# Side chains at the interface of a minibinder and DinB

The starting design is a 66-residue minibinder with three helices, set against the damage-inducible protein DinB from Bacteroidota.

Target sequence: MPHKSFKQFEFEHWSNSLILDSLRLMSSPDERCLLLFSHLLSSHAMWLCRLKHTDMNCTLFQERTLDECALLMKANLEGWRKFLTVKTDHDLETDIEFMSAWEENPRKRTMRIEDAIIHLINHSSYHRGQIVARMKGHVAELPVSTYIMFASNLVAS

Starting binder: MITFKEADEKIFPLWLDGKITKKELKEEFIKNFGKFAGLEWPEDEADDLVEEAIEDLLFREERKNR

Structure prediction before any mutation:
């Protein structure tokens, strides 16, 4: 069984599936929406590569078709499932080092792996918000793709 | 006017070497970001995305220096 934090990537897959479906309904999807969607999927892959010390074979702003995005969504879900299957709480409290661009000069930063996961979810939610805002007026219904919808249940009446 | 790929190849190393400031780096990347994707971006949206593009370049630089 993967670590309980895998629920966050189940949310990501669910949320991104709603975005993908909405983009597919557009007769001519906004190219900015497509680039932002491809970008947020690439960020998931980049962090996984960083944690695994492997190379990423694309850029953070790789242009992709919607079908290519769907393939990456599946690859990300399975890659994060596999990564988290062998992880304990203690493993996720381990620091990862990365080079930071926020300073005047490049400097090293650390954060816990668990915080990298939180960052990815927040980062994806940020960009999905940009995408949904741009869909307004171009789809019959805007997707409701936020965590509260994923995690909550209607009470039977 | 140069492409984002040309900015990556010509401007990013100047920042790594301390020859330009972070502000100068960002200004060049913002000017060229729309050409990277073949799209026009509002300046404020480009500003956000340029930070992530710089992170991407640093990630790749880390891999070269193993």
């Amino acid at each position: 069984m993967p670590h309980k934090s895998f629920k966050q990537f189940e949310f990501e897959h669910w949320s991104n599936s709603l975005i993908l479906d909405s983009l597919r309904l557009m007769s001519s999807p906004d190219e900015r929406c497509l680039l932002l969607f491809s970008h947020l999927l690439s960020s998931h892959a980049m962090w996984l590569c960083r944690l695994k010390h492997t190379d990423m074979n694309c850029t953070l702003f790789q242009e992709r078709t919607l079908d290519e995005c769907a393939l990456l969504m599946k690859a990300n879900l399975e890659g994060w499932r596999k990564f988290l299957t062998v992880k304990t709480d203690h493993d996720l409290e381990t620091d990862i080092e990365f080079m930071s661009a926020w300073e005047e000069n490049p400097r090293k930063r650390t954060m816990r792996i668990e915080d990298a996961i939180i960052h990815l979810i927040n980062h994806s939610s940020y960009h999905r918000g940009q995408i949904v805002a741009r869909m307004k007026g171009h789809v019959a219904e805007l997707p409701v793709s936020t965590y509260i919808m994923f995690a909550s249940n209607l009470v039977a009446s | 006017m140069i492409t984002f790929k040309e900015a990556d190849e010509k401007i990013f190393p100047l920042w790594l070497d301390g020859k330009i400031t972070k502000k100068e780096l960002k200004e060049e990347f913002i000017k060229n970001f729309g050409k990277f994707a073949g799209l026009e971006w509002p300046e404020d949206e480009a500003d956000d995305l340029v930070e992530e593009a710089i992170e991407d370049l640093l990630f790749r630089e880390e891999r070269k220096n193993r």

The binder's helix 3 lies across the target, passing a histidine cluster (H39, H123 and H127) and a loop carrying L60 and F61. Binder helices 1 and 2 reach the target loop from A101 to P106, while the binder loop after helix 2 rests on the target helix around R32. All structures and changes in binding here are computed predictions, not measurements.

## The binder's loop and first helix

Trial 1 is W41E, and predicted affinity for the target worsens. In the binder's loop, W41 lies against the target's R32, L35 and L36. Glutamate finds no lasting contact, and the backbone of binder E40 loses its hydrogen bond to R32. A negative charge seems a poor substitute for a large ring here, even near an arginine.

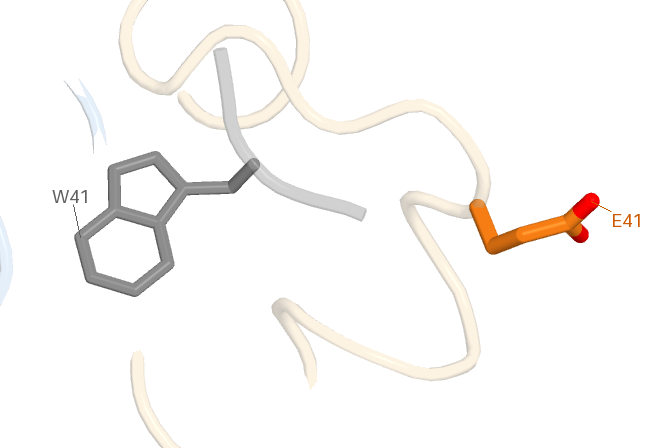
W41E, with the old binder laid onto the new pose, the old side chain gray and the new one orange; target residues, blue in other close-ups, are too distant to draw. Throughout, dashed lines are the polar contacts of just the one model drawn; a bond that most other predictions lack is treated as absent in the text.

With W15L in trial 2, the binder's modelled hold on the target loosens. W15, in helix 1, covers the target's A101, E104, N105 and P106 and hydrogen-bonds to the E104 backbone. Leucine is smaller and its side chain cannot donate that bond, which may matter, but the variant's pose is too uncertain to show its contacts.

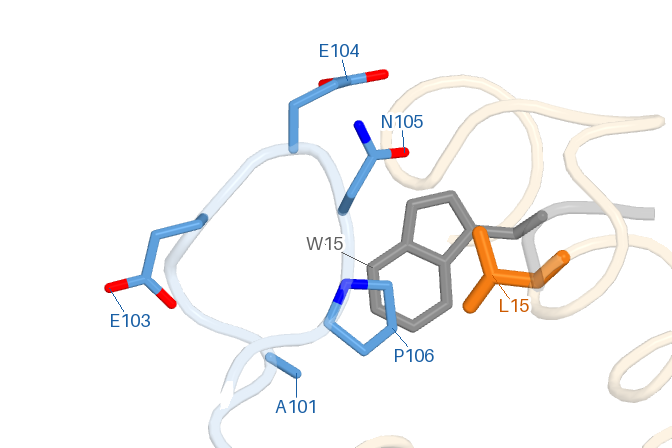
W15L beside the target's A101 and E103 through P106.

## Helix 3 and the loop leading into it

In trial 3, the D48Y variant is predicted to keep about the same affinity. On helix 3, D48 hydrogen-bonds to the target's Y126. Tyrosine instead leans against target W102, Y126 and H127, so aromatic packing may roughly repay the lost bond. The starting design remains the running best.

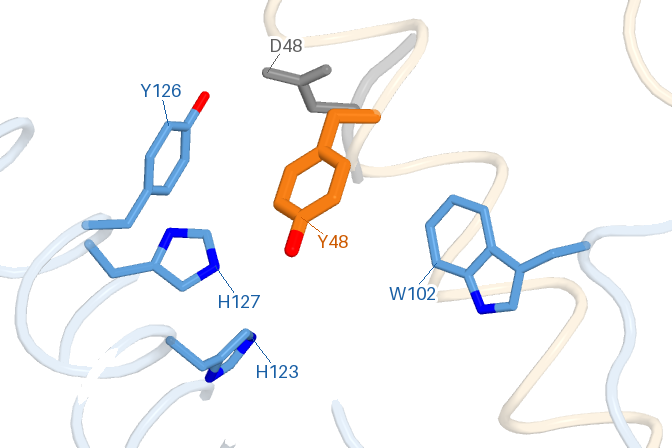
D48Y with the target's W102, H123, Y126 and H127.

The short version for L39V, trial 4: better predicted binding. Valine keeps this loop position's contacts with the target's E31 and R32 and adds L35. Binder F33 and A37 also reach L35, although binder E52 leaves target F61. The shorter side chain may let the end of helix 2 settle closer. L39V is carried forward.

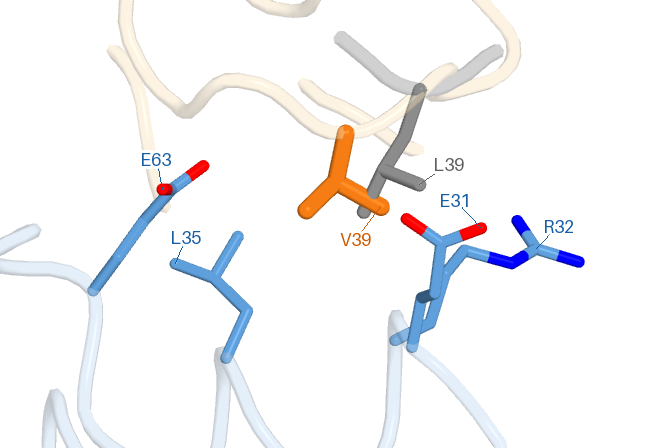
L39V with the target's E31, R32, L35 and E63.

Trial 5 brings D56Y, and computed affinity improves. On helix 3, aspartate touches the target's L60 and hydrogen-bonds to its backbone. Tyrosine bonds to the target's C58 backbone instead and lies along T59 and L60, plausibly suiting a loop with both nonpolar surface and exposed backbone.

Binder E62 also gains a salt bridge to target R50, and binder E62 and R63 bond to the target backbone at M99 and T54. Among the losses are binder R60's bond to C58 and binder V39's contact with L35. The running best now carries L39V and D56Y.

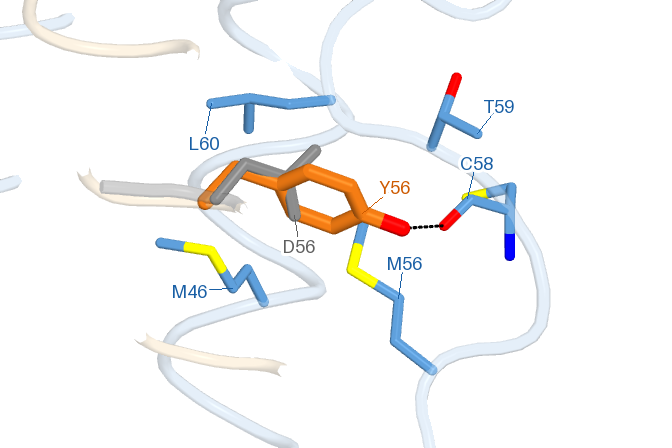
D56Y among the target's M46, M56, C58, T59 and L60.

With E52R in trial 6, the predicted hold loosens sharply. E52, midway along helix 3, hydrogen-bonds to the target's H39, H123 and H127. Arginine rests against target H39 and F61 but makes none of those bonds. The histidines appear to suit a compact, negatively charged acceptor much better than a long, positively charged donor.

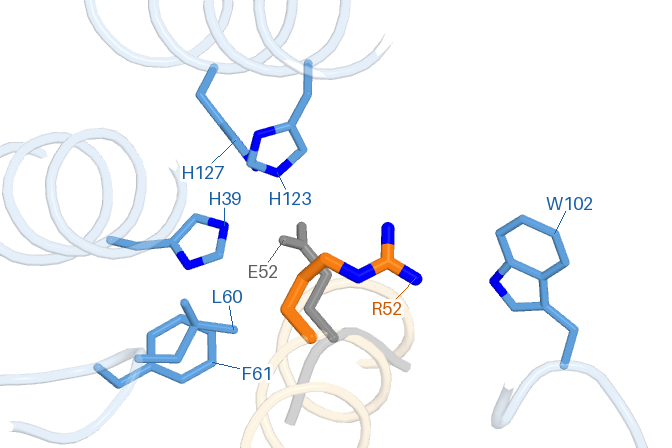
E52R with the target's H39, F61, H123 and H127.

In trial 7, the W41F variant loses predicted affinity. Phenylalanine touches the same target residues as tryptophan, R32, L35 and L36, while binder D48 loses a hydrogen bond to target Q130. The local contacts do not explain the decline, though the smaller ring may cover the patch less fully.

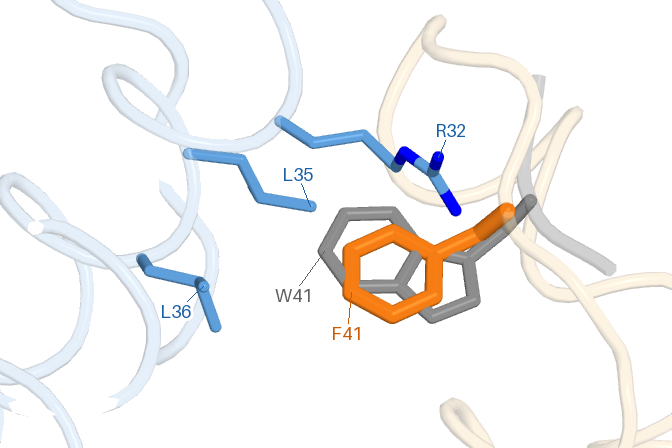
W41F against the target's R32, L35 and L36.

The short version for E52Y, trial 8: binding is expected to be far worse. Tyrosine lies against the target's L60, and glutamate's bonds to H39, H123 and H127 disappear. Very different replacements have now given up the same network with similar results, which suggests that the carboxylate itself matters.

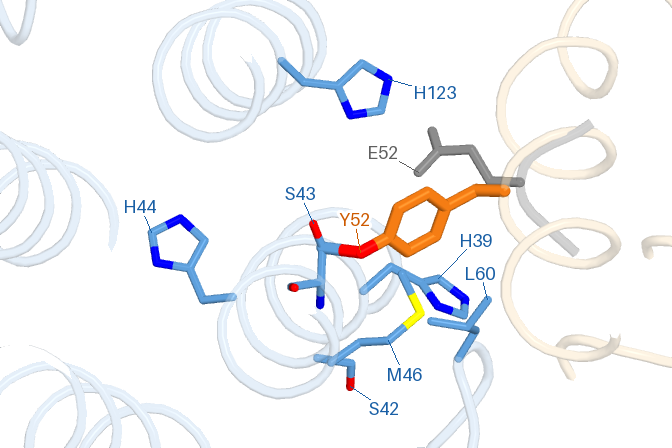
E52Y near the target's H39, S43, M46, L60 and H123.

Trial 9 pairs V39E with R66A, and predicted affinity worsens greatly. Binder E39 forms salt bridges with the target's R32 and R134 but gives up valine's contact with E31, and binder F33 and A37 come off target L35. At the binder's tail, R66 only grazes target H53, and alanine has no stable partner. Lost packing may outweigh the new salt bridges, but the effects of the edits cannot be separated.

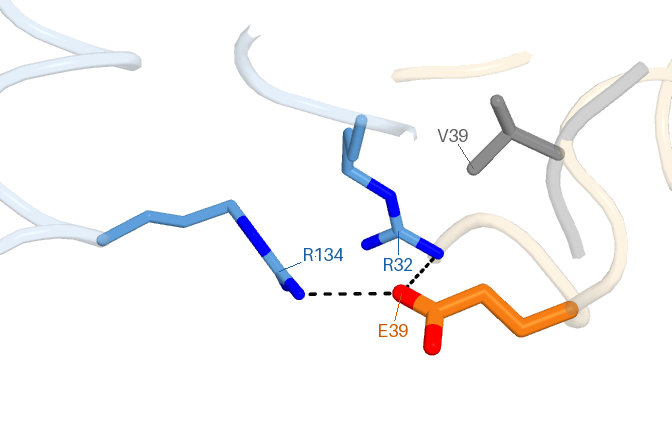
V39E with the target's R32 and R134, the old binder laid onto the new pose.

## Around the target's A101

With K22N in trial 10, the modelled hold becomes much looser. K22, in helix 2, hydrogen-bonds to the target's A101 backbone and, through its own backbone, to target E104. Asparagine bonds to the A101 and E103 backbones and still touches E104, but no longer bonds to it. Binder W15 also loses contact with E104 and N105, so the shorter side chain may change how this target loop is seated.

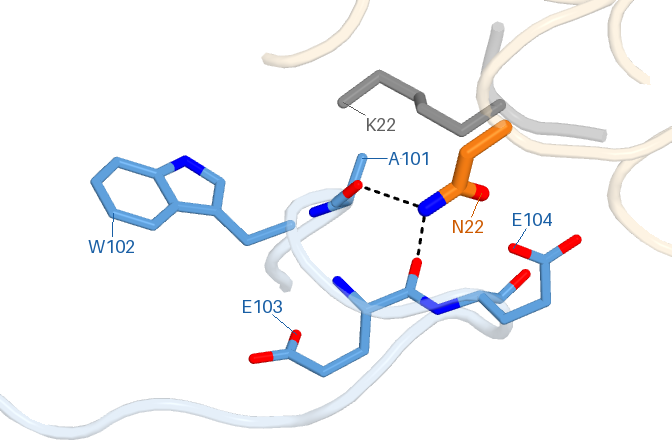
K22N beside the target's A101, W102, E103 and E104.

In trial 11, the L58F variant is predicted to lose affinity. L58, on helix 3, fits against the target's M99, S100, A101 and P106. Phenylalanine keeps all but S100. Binder E55 gains contact with A101, but binder W15, Y56 and F59 lose target N105, T59 and M46, respectively. The bulkier ring may nudge its neighbours out of place.

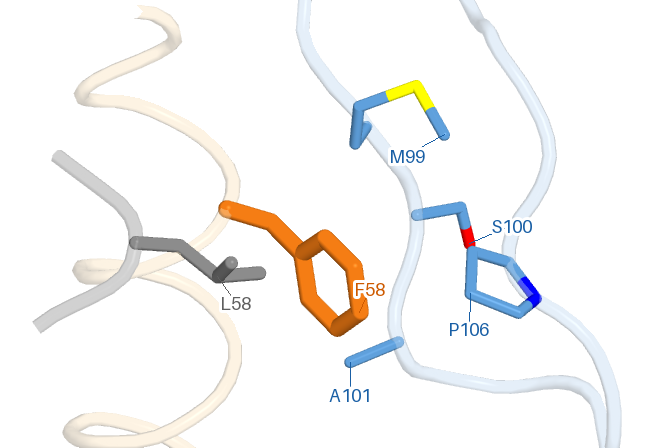
L58F with the target's M99, S100, A101 and P106.

## Around the target's R32 and L35

The short version for L16W with W41D, trial 12: far worse predicted binding. Beforehand, binder L16 in helix 1 only brushes the target's P106, while W41 covers target R32, L35 and L36. The variant cannot be placed reliably, so its contacts are unknown. Losing W41 is a plausible cause given the earlier edits there, but L16W is never tested alone.

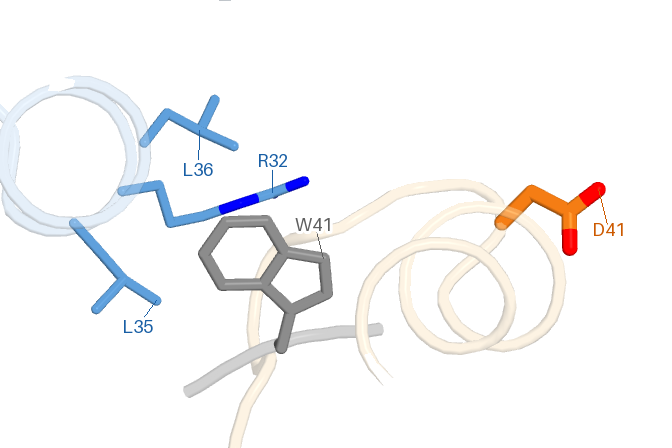
W41D with the target's R32, L35 and L36, the variant laid onto the earlier design's pose.

Trial 13 is F33M, and computed affinity falls steeply. F33, in helix 2, spans the target's L35 and F61, whereas methionine reaches only F61. Both side chains are nonpolar, so shape probably matters: a rigid, flat ring may bridge these residues better than a flexible chain.

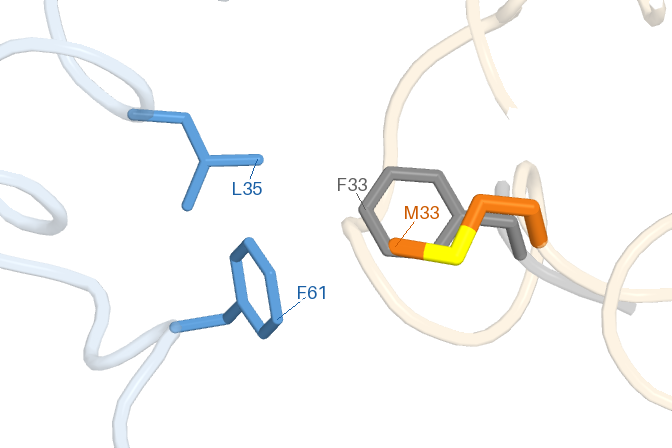
F33M with the target's L35 and F61.

With E40L in trial 14, the predicted hold is essentially unchanged. Glutamate and leucine alike only skim the target's R32 from the binder's loop, which may be why removing the charge matters so little. Binder L49 picks up target H39 without evident benefit, and the edit is not kept.

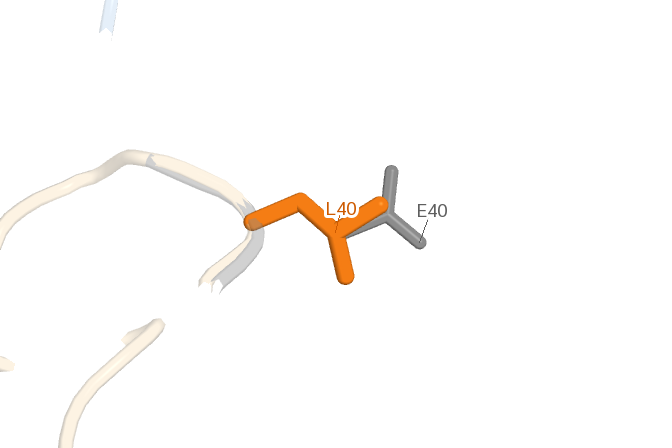
E40L, with no target residue near enough to draw.

## Along helix 3 and at the start of the loop

In trial 15, the E51M variant roughly keeps its predicted affinity. On helix 3, E51 scarcely reaches the target's A101 and W102. Methionine settles against both, and binder K22 gains a bond to the W102 backbone. The contacts do not explain why this brings no clear gain. The running best still carries only L39V and D56Y.

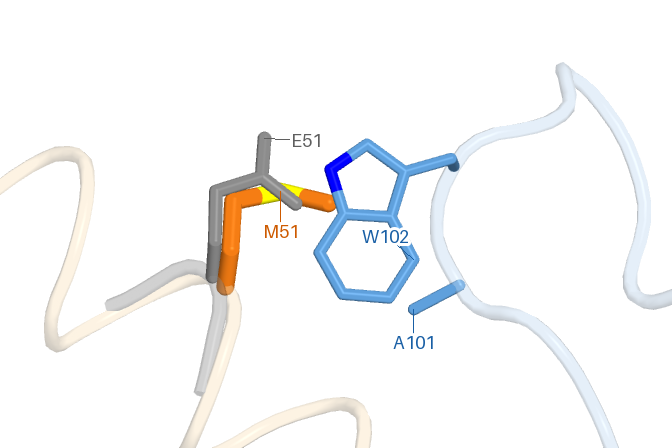
E51M beside the target's A101 and W102.

The short version for G38N with F59W, trial 16: binding is expected to improve. In the binder's loop, G38 hardly meets the target's E31, whereas asparagine hydrogen-bonds to target E63. On helix 3, tryptophan keeps F59's contacts with target M46 and R50 and extends to C49 and M56.

Binder Y56 trades target T59 for M56, and the salt bridge from binder E62 to target R50 is lost. The new hydrogen bond, the broader ring or both could account for the gain. Both edits join the running best.

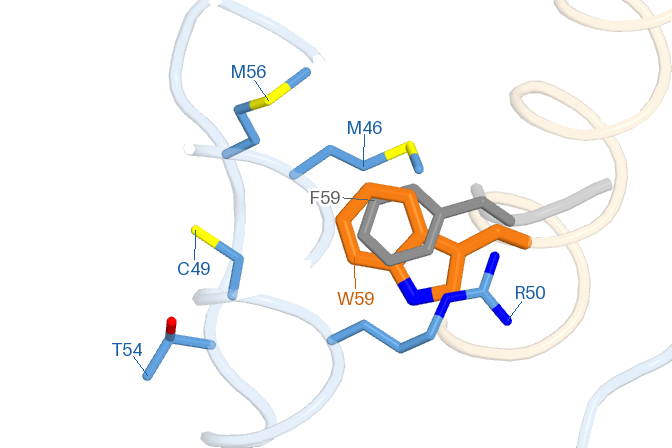
F59W among the target's M46, C49, R50, T54 and M56.

## The whole interface

The best design overall combines G38N, L39V, D56Y and F59W. It is predicted to bind far better than the start, and its interface is modelled with confidence.

Final binder: MITFKEADEKIFPLWLDGKITKKELKEEFIKNFGKFANVEWPEDEADDLVEEAIEYLLWREERKNR

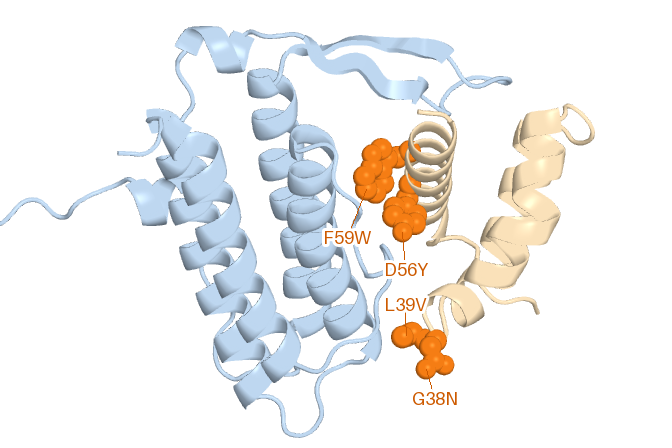
The final complex, with the target pale blue, the binder pale orange and the side chains that differ from the start as orange spheres.

The predictions favor a binder with glutamate at 52, facing the target's H39, H123 and H127. At the target patch around L35, they favor tryptophan at binder position 41, phenylalanine at 33 and a compact valine at 39. Against the target's A101 to P106 loop, they prefer the binder's W15, K22 and L58, which combine packing with hydrogen bonds to the backbone. Tyrosine is preferred at binder position 56, while N38 and W59 are supported only as a pair. Binder positions 40, 48 and 51 each tolerate the one replacement tried.

The same predictions argue against arginine or tyrosine at 52, an acid or a smaller ring at 41, methionine at 33, smaller side chains at 15 and 22, and a bulkier one at 58. Extra contacts alone do not ensure better predicted binding, so any new salt bridge or nonpolar contact should be weighed against the packing and hydrogen bonds it displaces.